# Fitting a nanobody to a META domain-containing protein

How does a binder grip a surface where so many side chains are comfortable in water? This site, on a META domain-containing protein from Rhodanobacteraceae, mixes charged and polar groups with proline and isoleucine across its strands and loops. Covering the hydrocarbon is generally favorable, but polar groups buried along with it need new hydrogen-bond partners.

The target sequence: MTETWQRVDGEWRLRLVHTDRIRRNPPAIALNPQDIDPWVGTYGNGDATYRIERHGLKISGQRSGKQPEILEAEARDVLFQPDNLYVRKVLQRDAGGKVTGFMDRDENSDRLWTRVDR

The starting nanobody: QLQLVESGGGLVQAGGSLRLSCTASGSTKTMGWFRQGPGKEREFVAYIFIDWGAPYYADSVKGRFTISRDNAKNTLYLQMNSLKSEDTAVYYCAAKRSNRSGNNVWGKGTRVTVSS

Predicted structure:
Amino acid sequence: MTETWQRVDGEWRLRLVHTDRIRRNPPAIALNPQDIDPWVGTYGNGDATYRIERHGLKISGQRSGKQPEILEAEARDVLFQPDNLYVRKVLQRDAGGKVTGFMDRDENSDRLWTRVDR
Amino acid sequence: QLQLVESGGGLVQAGGSLRLSCTASGSTKTMGWFRQGPGKEREFVAYIFIDWGAPYYADSVKGRFTISRDNAKNTLYLQMNSLKSEDTAVYYCAAKRSNRSGNNVWGKGTRVTVSS
């Protein structure tokens, strides 16, 4: 919550600006298979792997050794986890548009996952 | 309140088989199995998203364990074949009512002991 003062008729008045946003998932957009399929594959970070799969129009992700999770799209190249409001997966492409990996972004850090299956 | 009841654990010789069951008291969106061996952290075994039915397995159990579900009975099964001593653990059923829930609901567990 941010407090802001504003002059009104020569007097200061407290104007409450509620910048404390309740963290919410963005509206998910629908991706077609041709937009999903570039994500599909296996990615590495150190000894860990992350698998992204398409199931019809739905997207799953799974870190090695962990239960799978549902992924939804904020944009063609940006996925989020509906049950984790602060994480975004941002697709990484080279100059030719080829997918090289994705960046896991959260409040505190970025983690690069590099494509390892192509 | 969603409740999960596991059954089917027991003592079995290495190379043997067991089938675990987990009955949910209400509808679920995801279900899965986890296990905790002696002195170890709880680990993922197998998982299913109810809406699309595709199973997921830990690498250590692929090819030996099969997860399945009877939707009419709200019951999840784990068929465990070619059991090894390292499969000895308490097996826990887990479920979520919503794909957007961050937390599993857990059963009380069923003990599996694999003797050599």

Residues are numbered sequentially along each chain, without an antibody numbering scheme. All structures and outcomes here are computed predictions, untested by experiment.

At the start, the binder's Phe34, Phe44, Tyr47 and Phe49 lie against the target loop running from Lys66 to Ile70. The binder's Trp52 and Tyr56 reach the neighboring strands, while its Lys96 forms a salt bridge with target Asp83. Each trial makes one mutation in the reference, meaning the best design so far, and is judged against it.

## 1. G102P

How does G102P alter the way the binder recognizes the target? Predicted recognition improves, and this variant becomes the reference.

Position 102 lies in CDR3, the third binding loop, where glycine and proline alike only graze target Asp83. Elsewhere, binder Trp52 gains packing against target Ile59, while binder Arg100 loses its salt bridge to target Glu72. Proline restricts the backbone, so it may steady a useful loop shape.

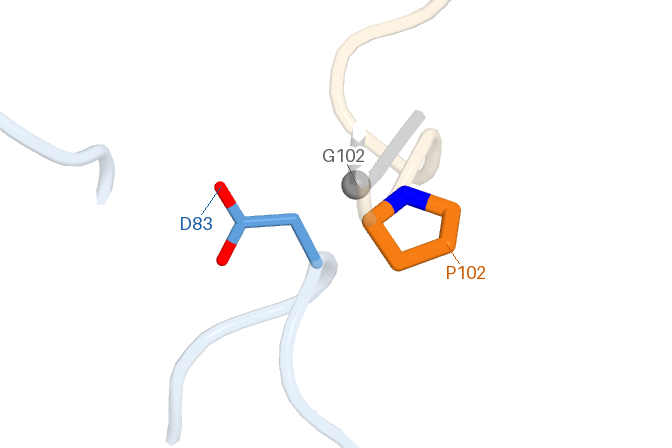
G102P beside target Asp83, with the old residue in gray, the new one in orange and the target in blue. Dashes in these pictures mark polar contacts in a single prediction; only those that persist from model to model count as bonds in the text.

## 2. Y56R

If the Y56R variant were built, would it outbind the reference? Probably not; it is predicted to fall short.

At the edge of CDR2, Tyr56 hydrogen-bonds to target His55 and Ser60 and rests against Pro68. Arginine keeps all of these and adds a salt bridge to target Glu53. The contacts alone don't explain the loss, though a flexible, charged chain may cost more to immobilize and dehydrate than a ring.

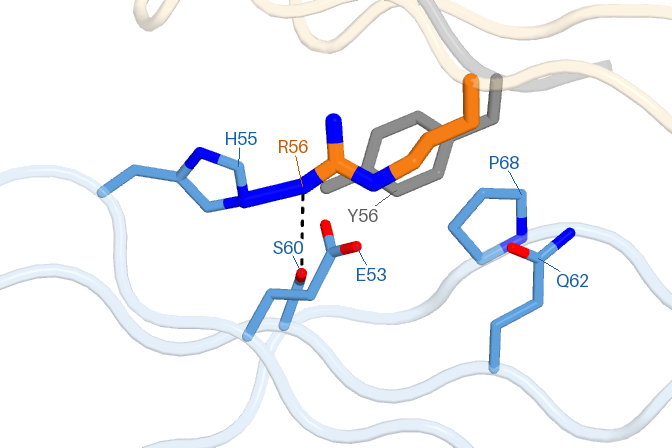
Y56R among target Glu53, His55, Ser60, Gln62 and Pro68.

## 3. F49V

So if we introduce F49V, does binding go down? Yes, predicted binding drops sharply.

Phe49, in CDR2, spans target Pro68, Glu69 and Ile70. Valine reaches only Ile70, and binder Trp52 also loses touch with target Ile59. Both side chains are hydrophobic, so the likely difference is that valine is too small to cover this stretch of loop.

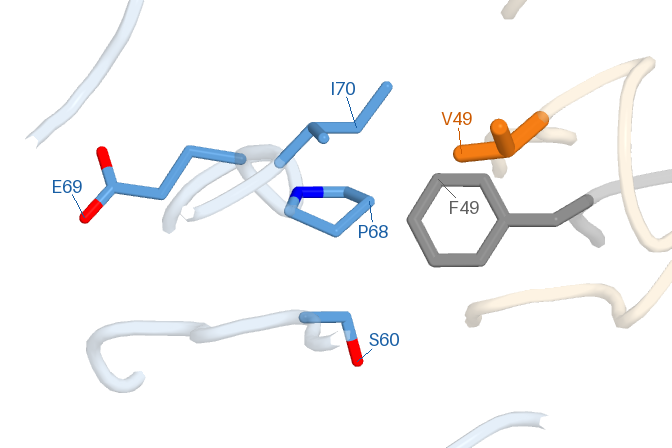
F49V with target Ser60, Pro68, Glu69 and Ile70.

## 4. Y56T

Which way does Y56T shift affinity for the target? Downward; affinity is expected to fall.

Threonine still meets target Pro68, but tyrosine's hydrogen bonds to His55 and Ser60 are gone. Its hydroxyl sits much closer to the backbone, probably too far from the target strands to take over that job.

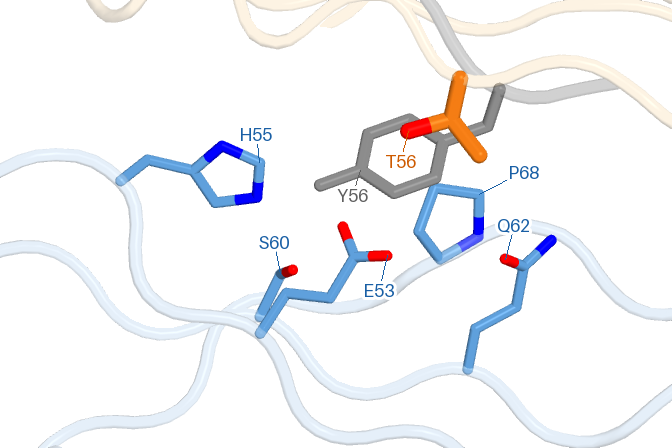
Y56T alongside target His55, Ser60 and Pro68.

## 5. W52R

What does W52R do to recognition of the target? It worsens greatly in the prediction.

In the reference, this CDR2 tryptophan lies against target His55, Lys58, Ile59, Ser60 and Ile70. The arginine variant cannot be placed reliably on the target, so its contacts are unknown. Losing the broad ring and bringing a positive charge near Lys58 are both plausible causes.

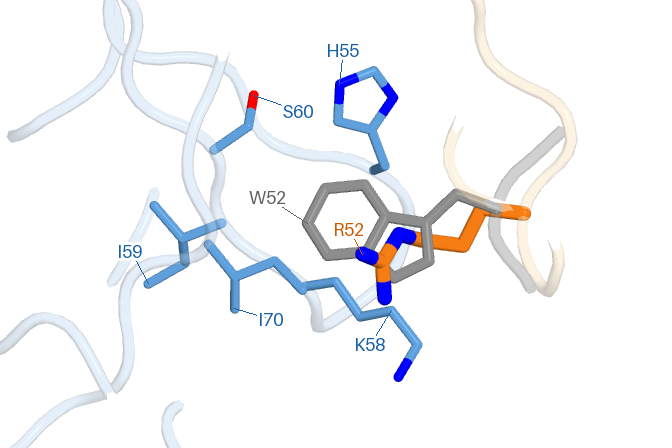
W52R overlaid on the reference pose, with target His55, Lys58, Ile59, Ser60 and Ile70.

## 6. P102N

Would a binder carrying P102N beat the reference? Probably not; its computed binding is weaker, so Pro102 stays.

Asparagine brushes target Pro82 as well as Asp83. Binder Tyr56 gains a hydrogen bond to target Glu53 and binder Arg100 regains its bridge to Glu72, but binder Trp52 loses packing against Ile59 and Ser60. A looser CDR3 may let the binder settle differently, at the tryptophan's expense.

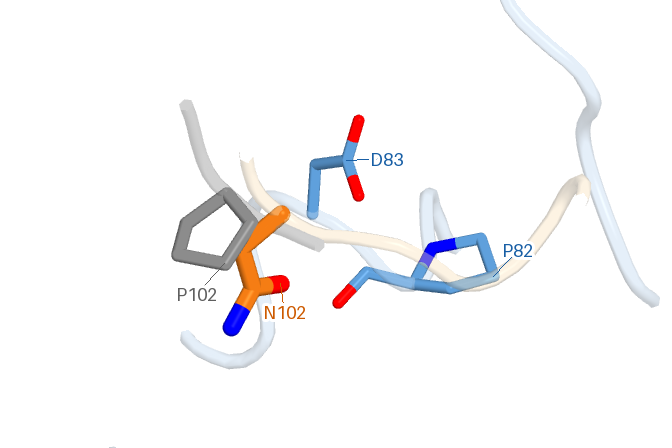
P102N near target Pro82 and Asp83.

## 7. N99W

If we put in N99W, does binding weaken? Yes, modelled binding drops.

Asn99, in CDR3, leans on target Ile70, and the much larger tryptophan finds no additional partner. As with P102N, the binder gains polar links to target Glu53 and Glu72 while its Trp52 loses Ile59 and Ser60. The added bulk may disturb the neighboring fit.

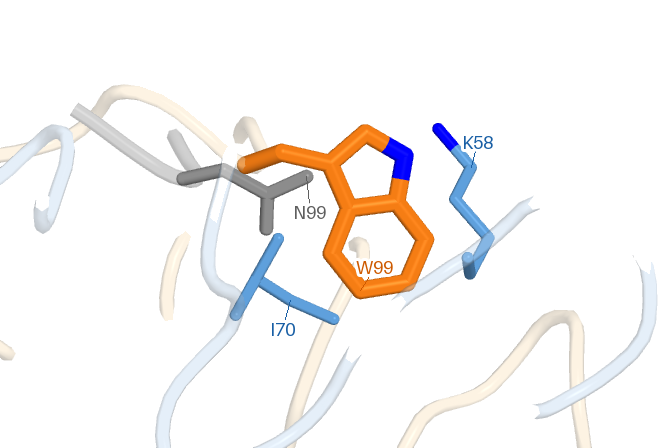
N99W with target Lys58 and Ile70.

## 8. P55T

In which direction does P55T move affinity? Upward; predicted affinity rises, and Thr55 joins Pro102 in the reference.

Neither proline nor threonine makes a lasting contact with the target, so contacts don't explain the gain. Position 55 directly precedes the binder's Tyr56, and releasing proline's backbone constraint might help this part of CDR2 sit comfortably.

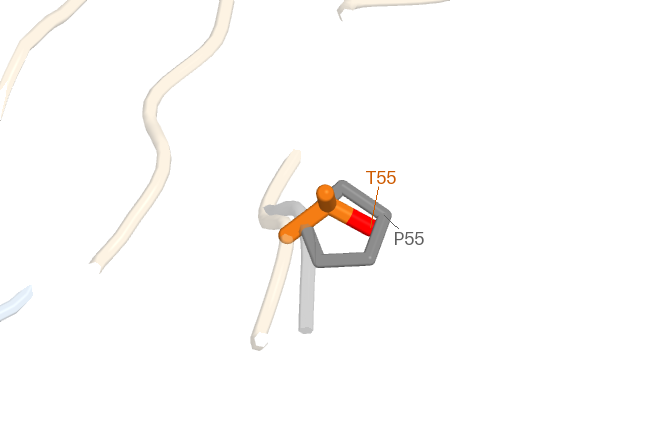
P55T with the old binder overlaid on the new pose and no target residue near enough to draw.

## 9. T30S

How does T30S affect recognition? It is predicted to improve, and Ser30 is carried forward.

This CDR1 position has no persistent target contact before or after the mutation. Elsewhere, binder Ala54 now packs against target His55. Removing threonine's methyl group may let the neighboring loops adjust, which would make the benefit indirect.

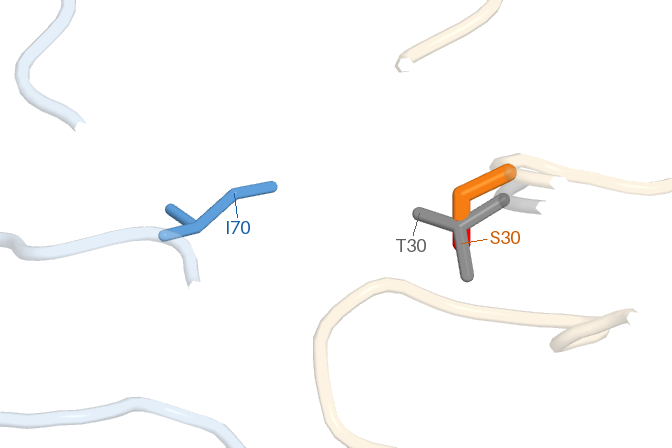
T30S shown with target Ile70.

## 10. N104M

Assuming the N104M variant were made, would it bind better than the reference? Probably not; the two are predicted to be about even, and Asn104 stays.

This CDR3 asparagine hydrogen-bonds to target Gln67, which methionine only skims. Binder Tyr47 also loses its hydrogen bond to Gln67. These bonds may bring little net benefit, perhaps because water can replace them.

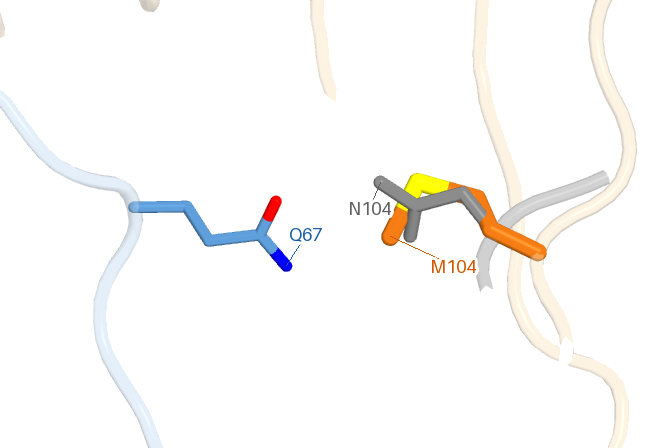
N104M beside target Gln67.

## 11. A54S

Does binding go down with A54S? Yes, it is expected to drop.

Alanine's packing against target His55 gives way to a hydrogen bond from serine. Binder Tyr56 also gains a bond to target Glu53, while binder Trp52 loses contact with Ile59 and Ser60. The new polar bonds apparently fail to repay the lost packing in CDR2.

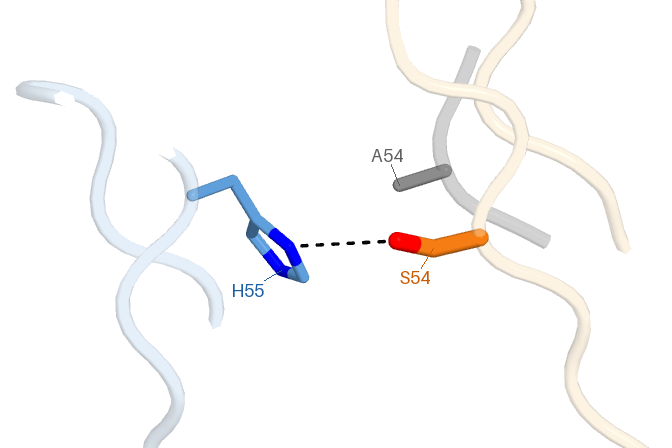
A54S next to target His55.

## 12. R100K

Which way does R100K push affinity? Neither way; computed affinity is about unchanged, and the reference keeps Arg100.

The arginine makes only glancing contact with target Asn25, Pro82 and Asp83, whereas lysine settles against Pro82. Both are long and positively charged, and this peripheral CDR3 position seems to accept either.

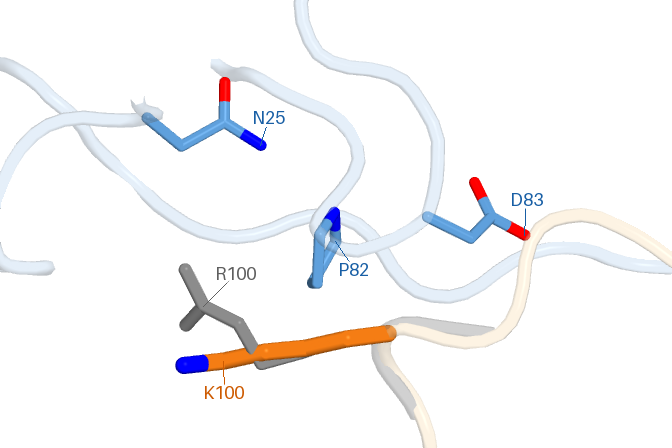
R100K with target Asn25, Pro82 and Asp83.

## 13. S101D

How does S101D change recognition? Predicted recognition is essentially the same, so the mutation is not kept.

Serine and aspartate both make only faint contact with target Asp83. Two carboxylates could repel, but this CDR3 side chain probably stays distant or solvated enough to avoid a penalty.

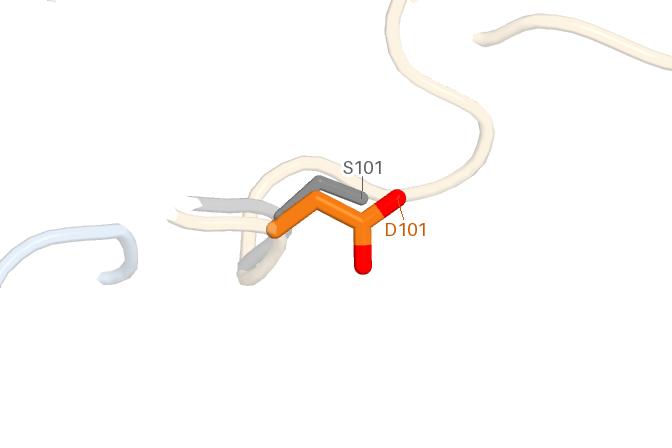
S101D, with no target residue close enough to be drawn.

## 14. W52E

Would a W52E variant beat the reference at binding? Probably not; it falls short in the prediction.

Of tryptophan's partners on the target, glutamate keeps only His55, giving up Lys58, Ile59, Ser60 and Ile70. Binder Tyr56 gains a hydrogen bond to target Glu53. With both charges faring worse at position 52, the missing aromatic surface is the likeliest shared cause.

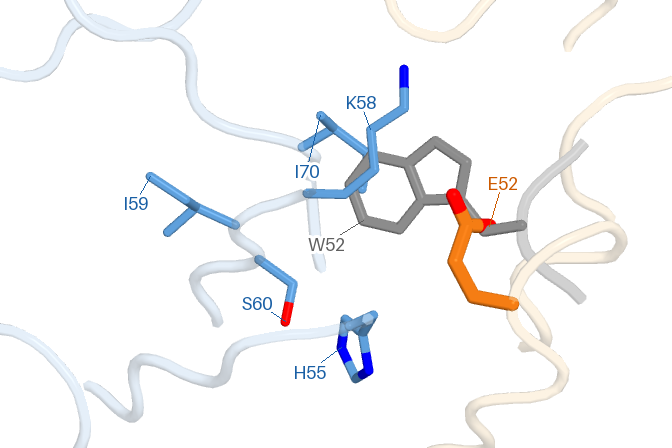
W52E among target His55, Lys58, Ile59, Ser60 and Ile70.

## 15. Y56Q

So if we introduce Y56Q, does binding fall? Yes, modelled binding falls steeply.

Glutamine keeps tyrosine's contacts with target Ser60 and Pro68 but hydrogen-bonds to Gln62 in place of His55. Binder Phe49 trades target Glu69 for Ser60, binder Trp52 loses Ser60, and binder Phe44 loses Gly65. The tyrosine ring may therefore help position the other aromatic residues.

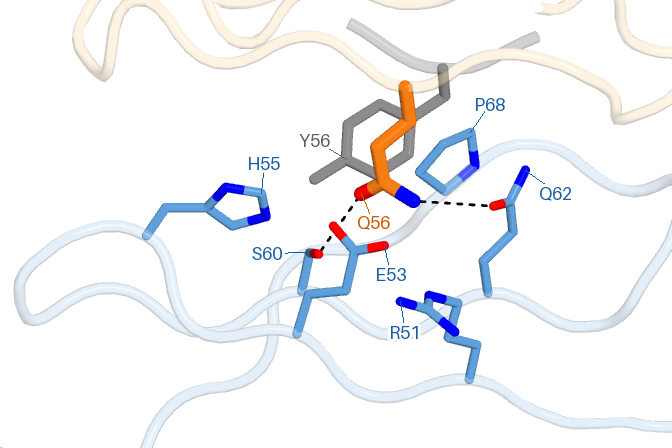
Y56Q with nearby target residues, including His55, Ser60, Gln62 and Pro68.

## 16. Y47T

Where does Y47T send affinity? Downward; predicted affinity drops.

Tyr47, at the start of CDR2, hydrogen-bonds to target Gln67 and lies against both Gln67 and Pro68. Threonine retains only Pro68, and binder Phe44 loses target Gly65. The shorter side chain probably cannot fill the space beside the target loop.

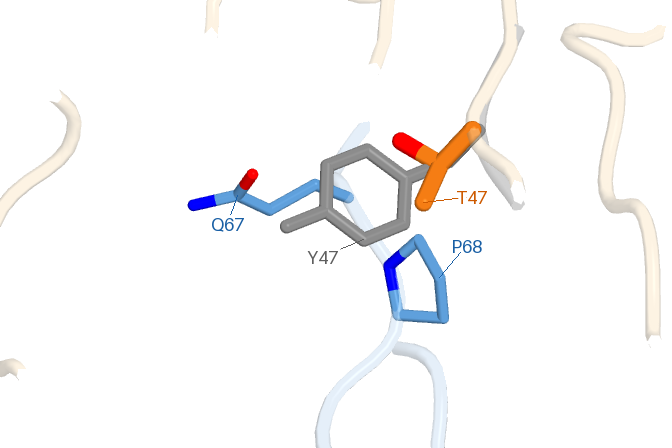
Y47T beside target Gln67 and Pro68.

## 17. Y47I

How does Y47I alter recognition? It becomes far worse in the prediction.

Isoleucine also keeps target Pro68 and gives up Gln67. Binder Phe44 again loses target Gly65, and this time binder Ala54 loses His55 too. Hydrophobicity alone seems insufficient here, and the branched shape may unsettle the wider interface.

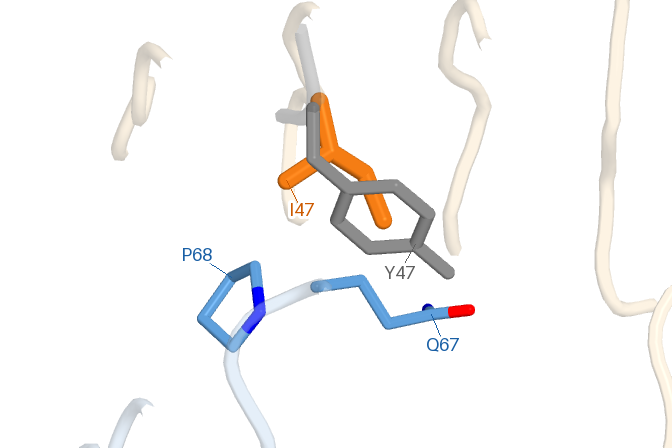
Y47I with target Gln67 and Pro68.

## 18. Y47Q

If Y47Q were built, would it outbind the reference? Probably not; it is predicted to fall far short.

Glutamine reproduces tyrosine's hydrogen bond to target Gln67 and its packing against Gln67 and Pro68. However, binder Phe44 loses target Gly65, and binder Trp52 loses Ile59 and Ser60. Together, the replacements at position 47 suggest that the flat, rigid ring supports the surrounding fit.

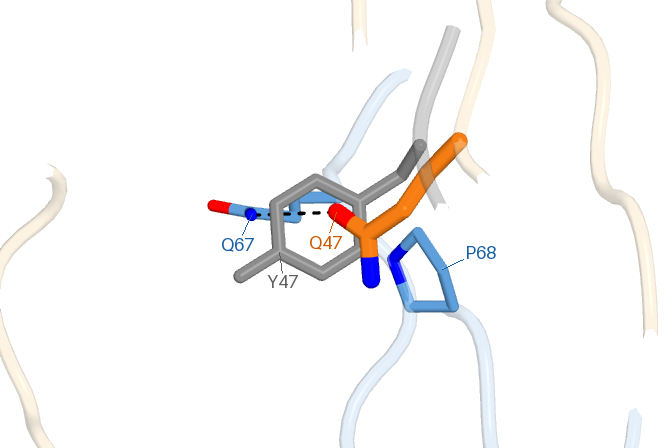
Y47Q next to target Gln67 and Pro68.

## What this target wants from a binder

The best design overall carries G102P, P55T and T30S. Its predicted binding is far better than that of the starting nanobody, and its interface is modelled with confidence.

The final sequence: QLQLVESGGGLVQAGGSLRLSCTASGSTKSMGWFRQGPGKEREFVAYIFIDWGATYYADSVKGRFTISRDNAKNTLYLQMNSLKSEDTAVYYCAAKRSNRSPNNVWGKGTRVTVSS

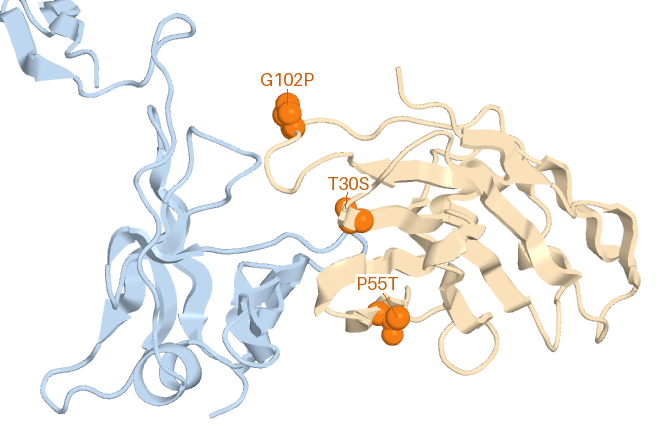
The final complex, with the target in pale blue, the binder in pale orange and the side chains changed by T30S, P55T and G102P as orange spheres.

The predictions favor an aromatic binding face. Against the target loop from Gly65 to Ile70, they favor tyrosine at binder position 47 and phenylalanine at 49, alongside the untested Phe34 and Phe44. Against the strands, they favor a broad tryptophan at 52 and a tyrosine at 56 that reaches target His55 and Ser60, with alanine preferred to serine at 54. The salt bridge from binder Lys96 to target Asp83 persists, as does the like-charge pairing of binder Lys62 with target Arg51, but neither is tested.

The predicted gains come from positions that hardly touch the target: serine at 30, threonine at 55 and proline at 102, which probably act through loop shape. Positions 100, 101 and 104 each tolerate the one substitution tried.

The predictions argue against replacing the tested aromatics with smaller or charged side chains, and against tryptophan's bulk at 99. They also discourage trading packing for extra polar bonds: every variant that gains a link to target Glu53 is predicted to bind worse, as is every one that loosens binder Trp52 from target Ile59 or Ser60.